Side-chain edits in a minibinder against the thioesterase YigI

The target is the medium/long-chain acyl-CoA thioesterase YigI from Anaerobacillus: MDTKQKLIEEFNNFINEATLEDVDVVTSLLKSAKEKQVGKFRSYLSAIMQVESRFLENGDYEMRIPIQPVVHNPLKMVHGGITASLIDTAMGSLVYQSLPEHMATVTTELKVNYLKAGIGKELICIATIVHRGRSIYVCEAKVYNNEDSLIAIGTGSFFIIKQRKVY

The starting design is an 87-residue minibinder: SLRPRTEEDIRALVARVRRRYGRLNPYHGARVAFHVARGLNVRNPTPEDREDIRNLARLVRAAARGDVPAARRAFLRLRPRVREYLA

Structure prediction before any mutation:
């Protein structure tokens, strides 16, 4: 039996005992895998988190994720690591898209202060560049829920690199 | 609006672009203008999208230095939807 057939059998066994929440989570994971496969998302993590983003007119960057069971901690709040990933991704995407072609960035520092539980329908991260160095950008971010409650704040440092193939 | 036709129209455009994007580097300003004009985050820009972003960066740079002829050339190379947003 090949790897695909074995997966199908394991999935059927899982579904036979799955709760409604288990089914919802696996359904969302399959959707995310497909969306990454067809190029809607550049990473599985972004697809799993269902990231939507846009530039604001002032140059800040908004990134939104729905609050879903797949990102819950045991208390049914957004896992703090997911909040940190949202902050890092929002700031990093802002920096990356603010650079000329063939430039990229890597996170060198991330700090998060968690202020309130991640509860609601979605988290909304607003990222701002606060320093544009030649080699390092510094950002700050604020995370709200859909009711304008301030959930977390963060800062990050991003090293600027050239993204070129050397042959 | 279709497109600027007079020196005065281009000077007004330069002033608007400088006001909106003068605090941003040209690439950052280009991305803001492009994404707002399109009304969505473009994850996989086409070659045409990339060309609009490059011309927007030229426009932002020209506006920052008051170079009206360069701003006009860059503006006229933009596709209509992006031009209408800026006008």
């Amino acid at each position: 039996m090949d790897t695909k057939q074995k997966l199908i059998e394991e999935f059927n066994n899982f579904i036979n005992e799955a709760t409604l929440e288990d089914v919802d989570v696996v359904t969302s994971l399959l959707k995310s895998a497909k969306e990454k496969q067809v190029g809607k998302f550049r990473s599985y993590l972004s697809a799993i988190m269902q990231v939507e983003s846009r530039f604001l007119e002032n140059g800040d960057y908004e990134m939104r994720i729905p609050i879903q069971p797949v990102v819950h901690n045991p208390l049914k709040m957004v896992h703090g690591g997911i909040t940190a990933s949202l902050i890092d991704t929002a700031m990093g995407s802002l920096v990356y898209q603010s650079l000329p072609e063939h430039m990229a960035t890597v996170t060198t520092e991330l700090k998060v202060n968690y202020l309130k539980a991640g509860i609601g329908k979605e988290l909304i991260c607003i990222a701002t560049i606060v320093h544009r160095g030649r080699s390092i950008y510094v950002c700050e971010a604020k995370v709200y829920n859909n009711e304008d409650s301030l959930i977390a704040i963060g800062t990050g440092s991003f090293f600027i690199i050239k993204q070129r193939k050397v042959y | 609006s279709l497109r600027p036709r007079t020196e005065e129209d281009i000077r007004a455009l330069v002033a608007r672009v400088r006001r909106r994007y003068g605090r941003l580097n040209p690439y950052h300003g280009a991305r803001v203008a492009f994404h707002v004009a399109r009304g969505l985050n473009v994850r996989n820009p086409t070659p045409e999208d990339r060309e609009d972003i490059r011309n927007l960066a030229r426009l932002v740079r020209a506006a920052a230095r008051g170079d009206v002829p360069a701003a006009r050339r860059a503006f006229l190379r933009l596709r209509p939807r992006v031009r209408e947003y800026l006008a």

The site combines a target strand running from Glu52 to Leu56, the turn that follows through Glu57 and Gly59, and the end of a helix carrying Gln97 and Ser98, with Arg132 nearby. The binder lays its second helix across this surface, presenting Tyr27, His28, Arg31, Val32 and His35. The loops on either side add contacts, and binder Arg54, in the third helix, forms a salt bridge with target Glu101.

The structures and the effect of every edit are computed, not measured. Each step makes one edit to the running best, which at first is the starting design.

Step 1. The predicted affinity class for Val32→Leu is severely compromised. Val32, in the binder's second helix, rests against target Phe55 and Glu57. Leucine is also hydrophobic, but it reaches further and branches one carbon later. The variant has no reliable placement on the target, so a poor steric fit is only an inference. Valine stays.

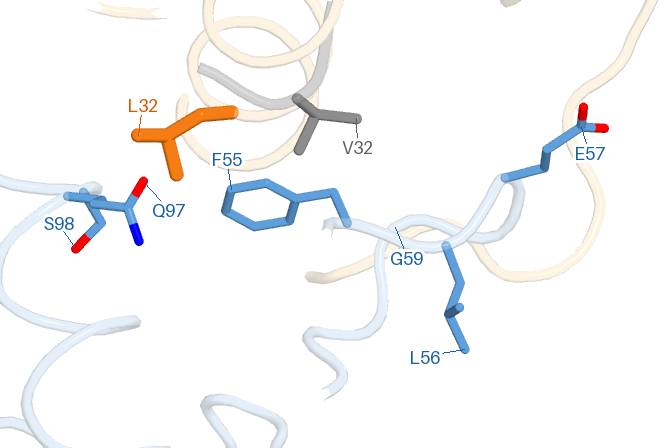
Binder Val32→Leu, with the old side chain in gray, the new one in orange, and target residues including Phe55 and Glu57 in blue. The close-ups each come from a single predicted structure, whose polar contacts are dashed; only those that persist from model to model count as bonds in the text.

Step 2. The Arg31→Glu variant is predicted to bind far less avidly than the running best. Arg31 extends from the same helix to lie against target Phe55 and Gln97, and with glutamate no convincing complex forms. The edit shortens the side chain and reverses its charge, and either could be responsible. Arginine is retained.

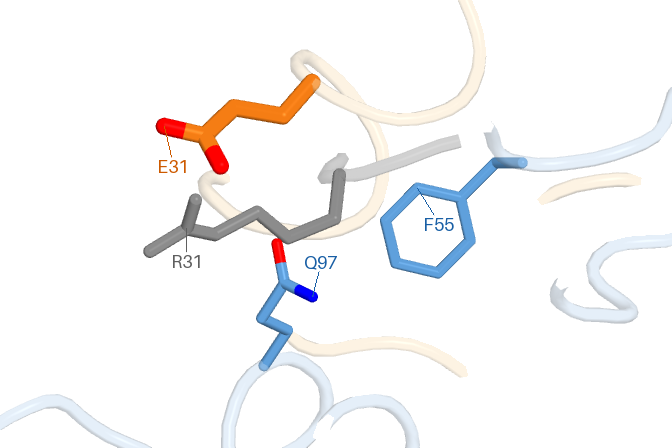
Binder Arg31→Glu beside target Phe55 and Gln97.

Step 3. My expectation is that His35→Phe greatly weakens binding. His35, a helical turn beyond Arg31, also leans on target Phe55. A second phenyl ring might seem a natural partner there, yet the binder's position becomes uncertain. Histidine's smaller ring or its polar nitrogens may matter, and the edit is dropped.

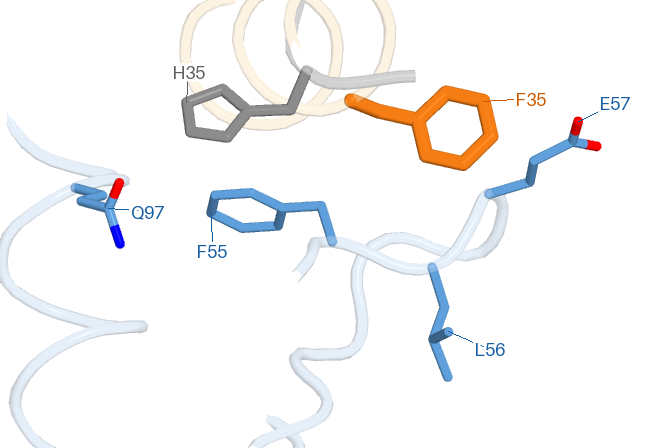
Binder His35→Phe, laid onto the earlier design's pose, with target Phe55, Glu57 and Gln97.

Step 4. For Leu40→Gly, predicted affinity is greatly improved. Leu40, in the loop after the binder's second helix, has no consistent contact with the target, and glycine only grazes target Arg54 and Phe55. Elsewhere, binder Arg43 gains packing against target Lys40, while binder Leu24 loses its packing against target Gly59. These shifts hardly explain so large a gain. Glycine can adopt backbone angles that are unfavorable for leucine, so it may let the loop settle more easily along the target strand. This variant becomes the running best.

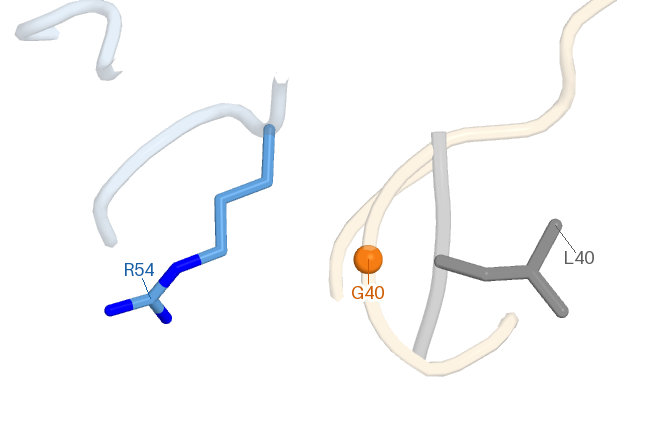
Binder Leu40→Gly near target Arg54.

Step 5. The Arg43→Tyr variant is expected to bind less avidly than the running best. From that same loop, Arg43 lies against target Lys40 and Phe41, hydrogen-bonds to the backbone of Val51 and forms a salt bridge with Glu52. Tyrosine merely brushes target Lys40, Arg42, Val51, Ser53 and Tyr61. A neutral, rigid ring cannot reproduce the charge pair, which probably contributes to the loss. Arg43 stays.

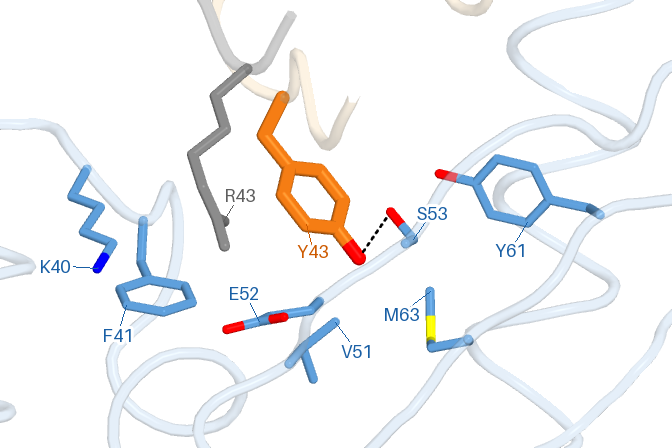
Binder Arg43→Tyr among target Lys40, Phe41, Val51, Glu52, Ser53 and Tyr61.

Step 6. I expect Leu24→Arg to weaken binding sharply. Leu24, in the loop before the binder's second helix, now makes only glancing contact with target Asn58, Gly59 and Arg132. The arginine variant cannot be placed with confidence. Repulsion from target Arg132 is conceivable, but leucine may simply be needed to shape the binder's own loop. The running best is unchanged.

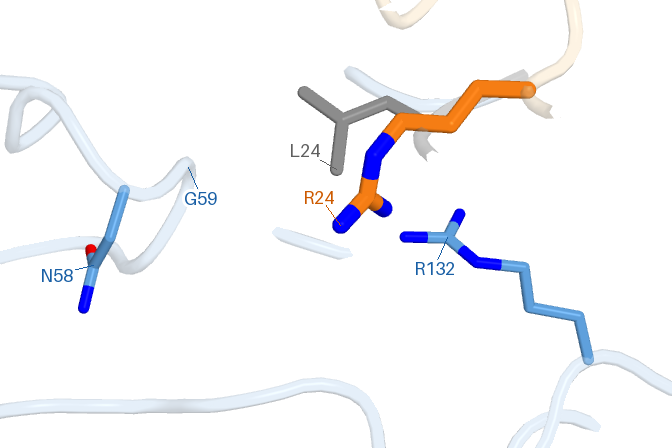
Binder Leu24→Arg near target Asn58, Gly59 and Arg132.

Step 7. With Val32→Leu, now made alongside Gly40, predicted affinity is again severely compromised. Valine still sits against target Phe55 and Glu57, and leucine again leaves the complex ill defined. The more favorable loop does not rescue this edit, which suggests a problem local to position 32. Valine is kept.

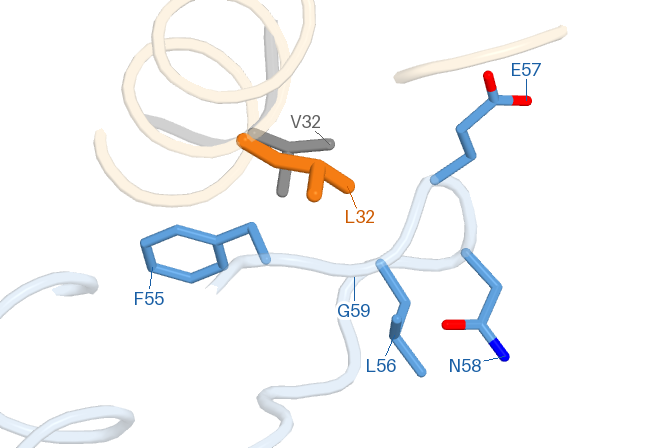
Binder Val32→Leu, superimposed on the earlier design's pose, with target Phe55 through Gly59.

Step 8. The Val32→Arg variant is modelled as binding much less avidly than the running best. Because valine touches target Glu57 as well as Phe55, one could imagine arginine making a salt bridge, but no dependable bound arrangement emerges. As with leucine, I suspect the longer side chain cannot fit where the helix approaches the target so closely. The edit is discarded.

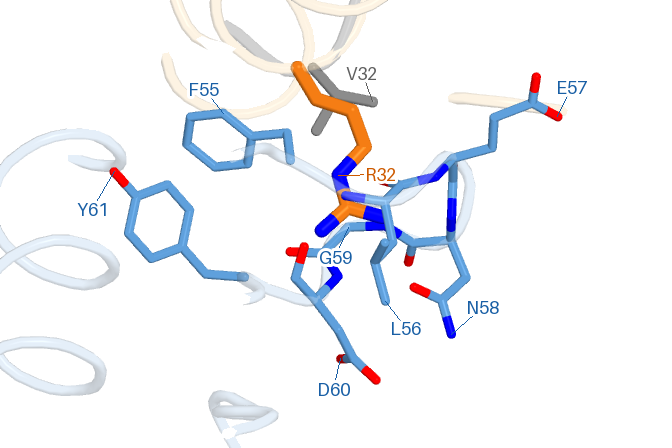
Binder Arg32 from the Val32→Arg edit, laid onto the earlier design's pose, with target Phe55, Glu57, Asp60 and Tyr61.

Step 9. My prediction is that Tyr27→Ile leaves binding about unchanged. Tyr27, near the start of the binder's second helix, covers target Leu99 and Pro100. Isoleucine keeps both contacts and adds target Ser98. This patch seems to ask for nonpolar surface, with no special need for a ring or a hydroxyl. With no clear gain, the running best keeps tyrosine.

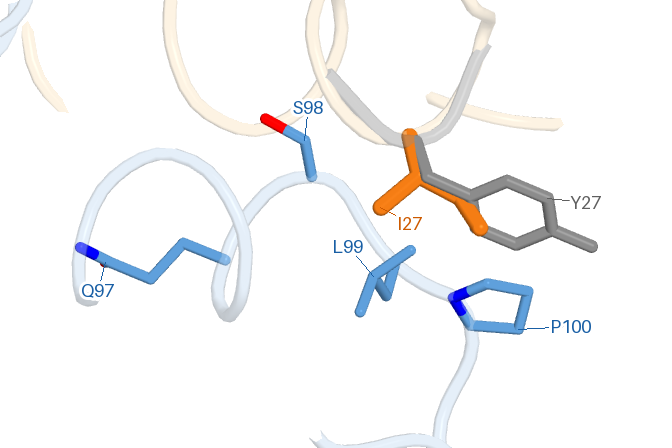
Binder Tyr27→Ile beside target Gln97, Ser98, Leu99 and Pro100.

Step 10. Computed affinity for His35→Ile is heavily compromised. The histidine ring that meets target Phe55 gives way to a branched aliphatic group, and the binder no longer docks in a trustworthy way. Isoleucine, like phenylalanine, offers hydrophobic surface without polarity, and that appears insufficient here. His35 remains.

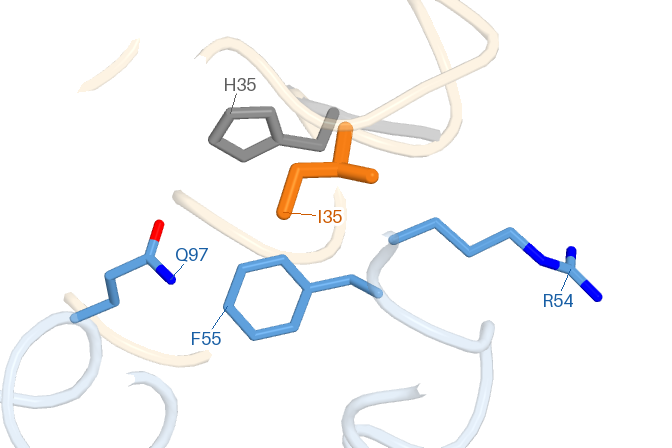
Binder His35→Ile, overlaid on the earlier design's pose, with target Arg54, Phe55 and Gln97.

Step 11. The Leu24→Thr variant is predicted to bind far less avidly than the running best. Leucine only skims target Asn58, Gly59 and Arg132, yet with threonine the binding mode is unresolved. Since a small neutral residue fails as arginine does, charge repulsion cannot be the common cause. The target contacts do not explain this sensitivity, and a role in supporting the binder's loop is my best inference. Leu24 stays.

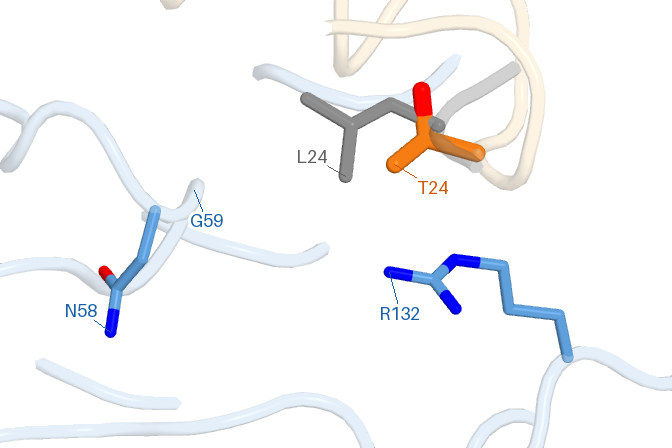
Binder Leu24→Thr near target Asn58, Gly59 and Arg132.

Step 12. I expect Arg31→Lys to leave binding much as it is. Lysine still lies against target Phe55, and where arginine packs against target Gln97, it hydrogen-bonds to that residue's backbone. Binder Arg43 meanwhile loses its packing against target Lys40. Set beside the glutamate result, this suggests that position 31 is served by a long, positively charged side chain of either kind. Arginine is carried forward.

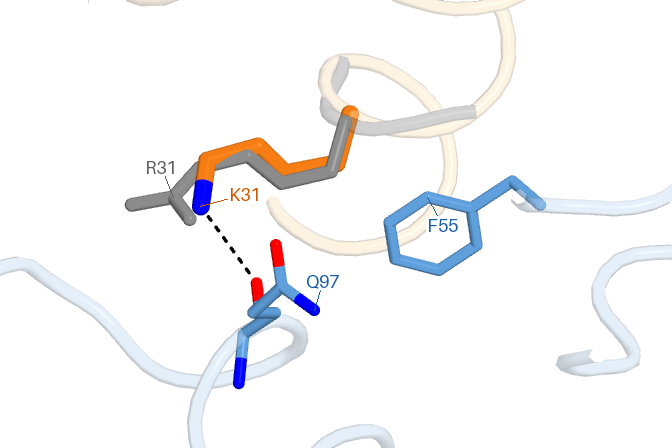
Binder Arg31→Lys beside target Phe55 and Gln97.

Step 13. The predicted affinity class for His28→Tyr is severely compromised. His28, in the binder's second helix, nestles among target Gly59, Leu94, Ser98 and Arg132, hydrogen-bonding to the Gly59 backbone and to Arg132. The tyrosine variant yields no credible complex. An imidazole can donate and accept hydrogen bonds within one compact ring, and the larger phenol probably matches neither the space nor the geometry. Histidine is retained.

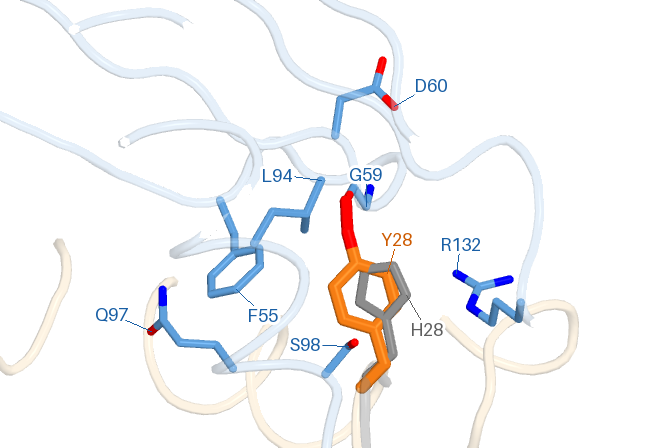
Binder His28→Tyr among target Gly59, Leu94, Ser98 and Arg132.

Step 14. The His35→Leu variant is expected to bind much less avidly than the running best. With histidine's contact to target Phe55 replaced, the binder again has no settled position. Leucine suits helices well, so poor helix formation is an unlikely shared explanation. All three nonpolar replacements fare badly, pointing to histidine's shape or polarity, although no hydrogen bond to the target accounts for it. His35 stays.

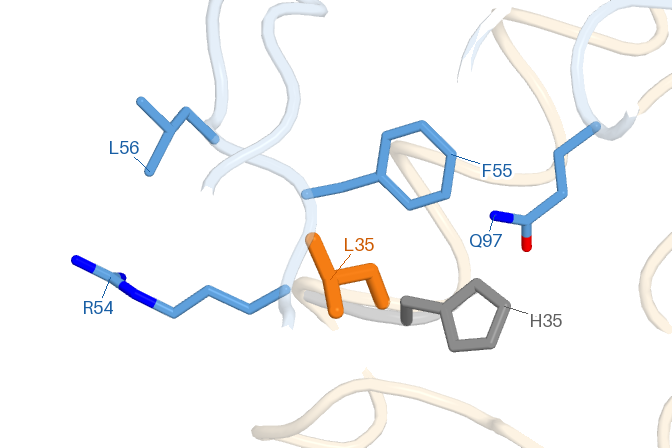
Binder His35→Leu, laid onto the earlier design's pose, with target Arg54, Phe55, Leu56 and Gln97.

Step 15. My prediction is that Val32→Tyr weakens binding drastically. A bulky ring replaces the small side chain against target Phe55 and Glu57, and the docking becomes unreliable. Aliphatic, charged and aromatic replacements have now all failed here. Each is larger than valine, so limited room is the simplest reading. The running best stands.

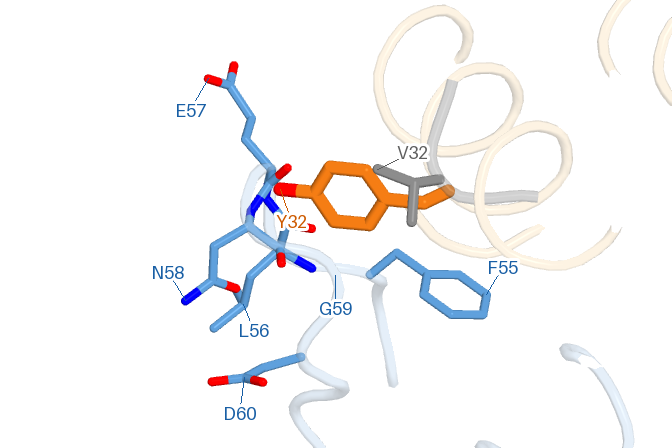
Binder Val32→Tyr, superimposed on the earlier design's pose, with target Phe55 through Asp60.

Step 16. For Asn25→Ser, modelled affinity is improved. Asn25, in the loop leading into the binder's second helix, hydrogen-bonds to the backbone of target Ser98 and to target Tyr137. Serine keeps the Ser98 bond, gives up Tyr137 and comes against target Arg132, while binder His28 loses its hydrogen bond to that arginine. The gain comes despite lost hydrogen bonds, so perhaps the smaller side chain simply fits this junction better. Ser25 joins Gly40 in the running best.

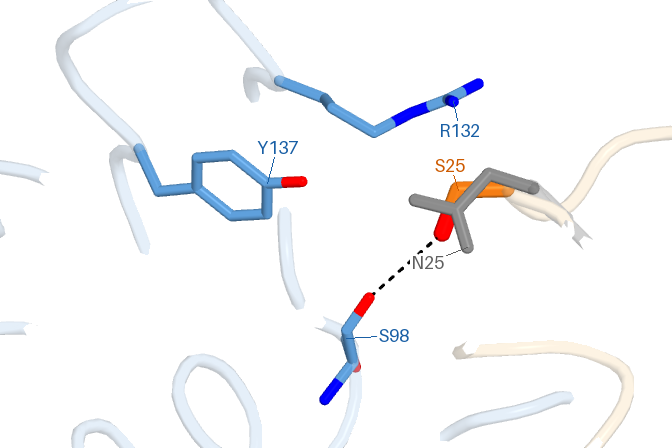
Binder Asn25→Ser with target Ser98, Arg132 and Tyr137.

Step 17. The Ser25→Glu variant is predicted to bind less avidly than the running best. Glutamate still touches target Arg132, but it forms no salt bridge and loses the hydrogen bond to the target Ser98 backbone. Binder His28 regains a hydrogen bond and packing with Arg132, which does not make up the difference. A long, charged side chain seems less suited to this spot than a short polar one. Serine is kept.

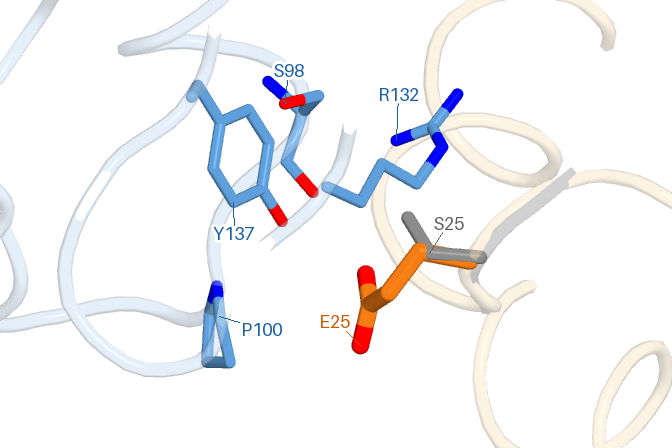
Binder Ser25→Glu with target Ser98, Pro100, Arg132 and Tyr137.

Step 18. I expect Asn44→Pro to strengthen binding. Asn44, in the loop after the binder's second helix, hydrogen-bonds to the backbone of target Gly39, whereas proline rests against target Arg42. Binder Arg43 loses its packing against target Phe41 and its bond to the Val51 backbone, while binder Ser25 and His28 both gain hydrogen bonds to target Arg132. Proline restricts the backbone and may hold the loop in a useful shape, though that effect cannot be separated from the rearranged contacts. The edit is carried forward.

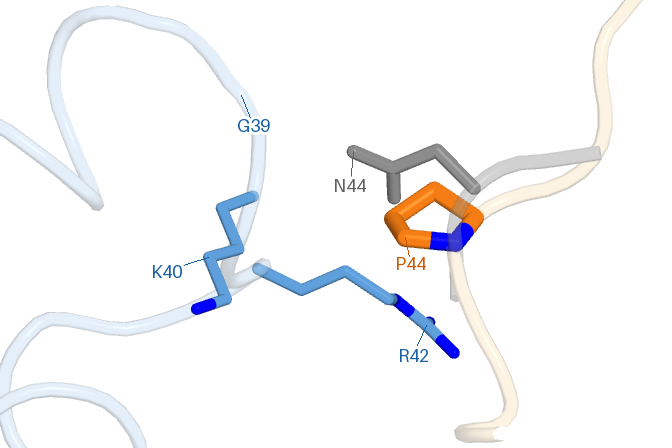
Binder Asn44→Pro near target Gly39, Lys40 and Arg42.

The best design overall combines Leu40→Gly, Asn25→Ser and Asn44→Pro, and is predicted to bind far better than the start, with a confidently modelled interface: SLRPRTEEDIRALVARVRRRYGRLSPYHGARVAFHVARGGNVRPPTPEDREDIRNLARLVRAAARGDVPAARRAFLRLRPRVREYLA

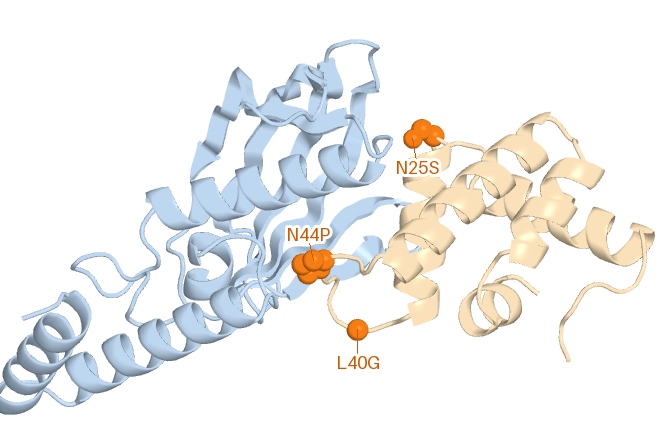
The whole final complex, with the target in pale blue, the binder in pale orange, and the side chains that differ from the start as orange spheres.

Against this target, the predictions favor a binder helix fitted closely over target Phe55, Glu57, Gly59, Gln97 and Ser98. On the binder, that means histidine at 28 to link the target Gly59 backbone with Arg132, a small valine at 32 against target Glu57, and histidine at 35 against target Phe55. Position 31 takes a long cation, either arginine or lysine, and position 27 can cover target Leu99 and Pro100 with tyrosine or isoleucine. In the final complex, binder Asn41 and Val42 also hydrogen-bond to the backbone of target Ser53, and binder Arg54 pairs with target Glu101, though no edit tests these contacts.

The predicted gains all lie in the binder's flanking loops: a small polar serine at 25, glycine at 40 and proline at 44. Leucine is favored at 24 despite its slight contact with the target. Arginine is preferred to tyrosine at 43, although it is no longer among the main contacts of the final design. The predictions argue against enlarging position 32, putting tyrosine at 28, making 35 nonpolar, replacing Leu24 with arginine or threonine, and placing glutamate at 25 or 31.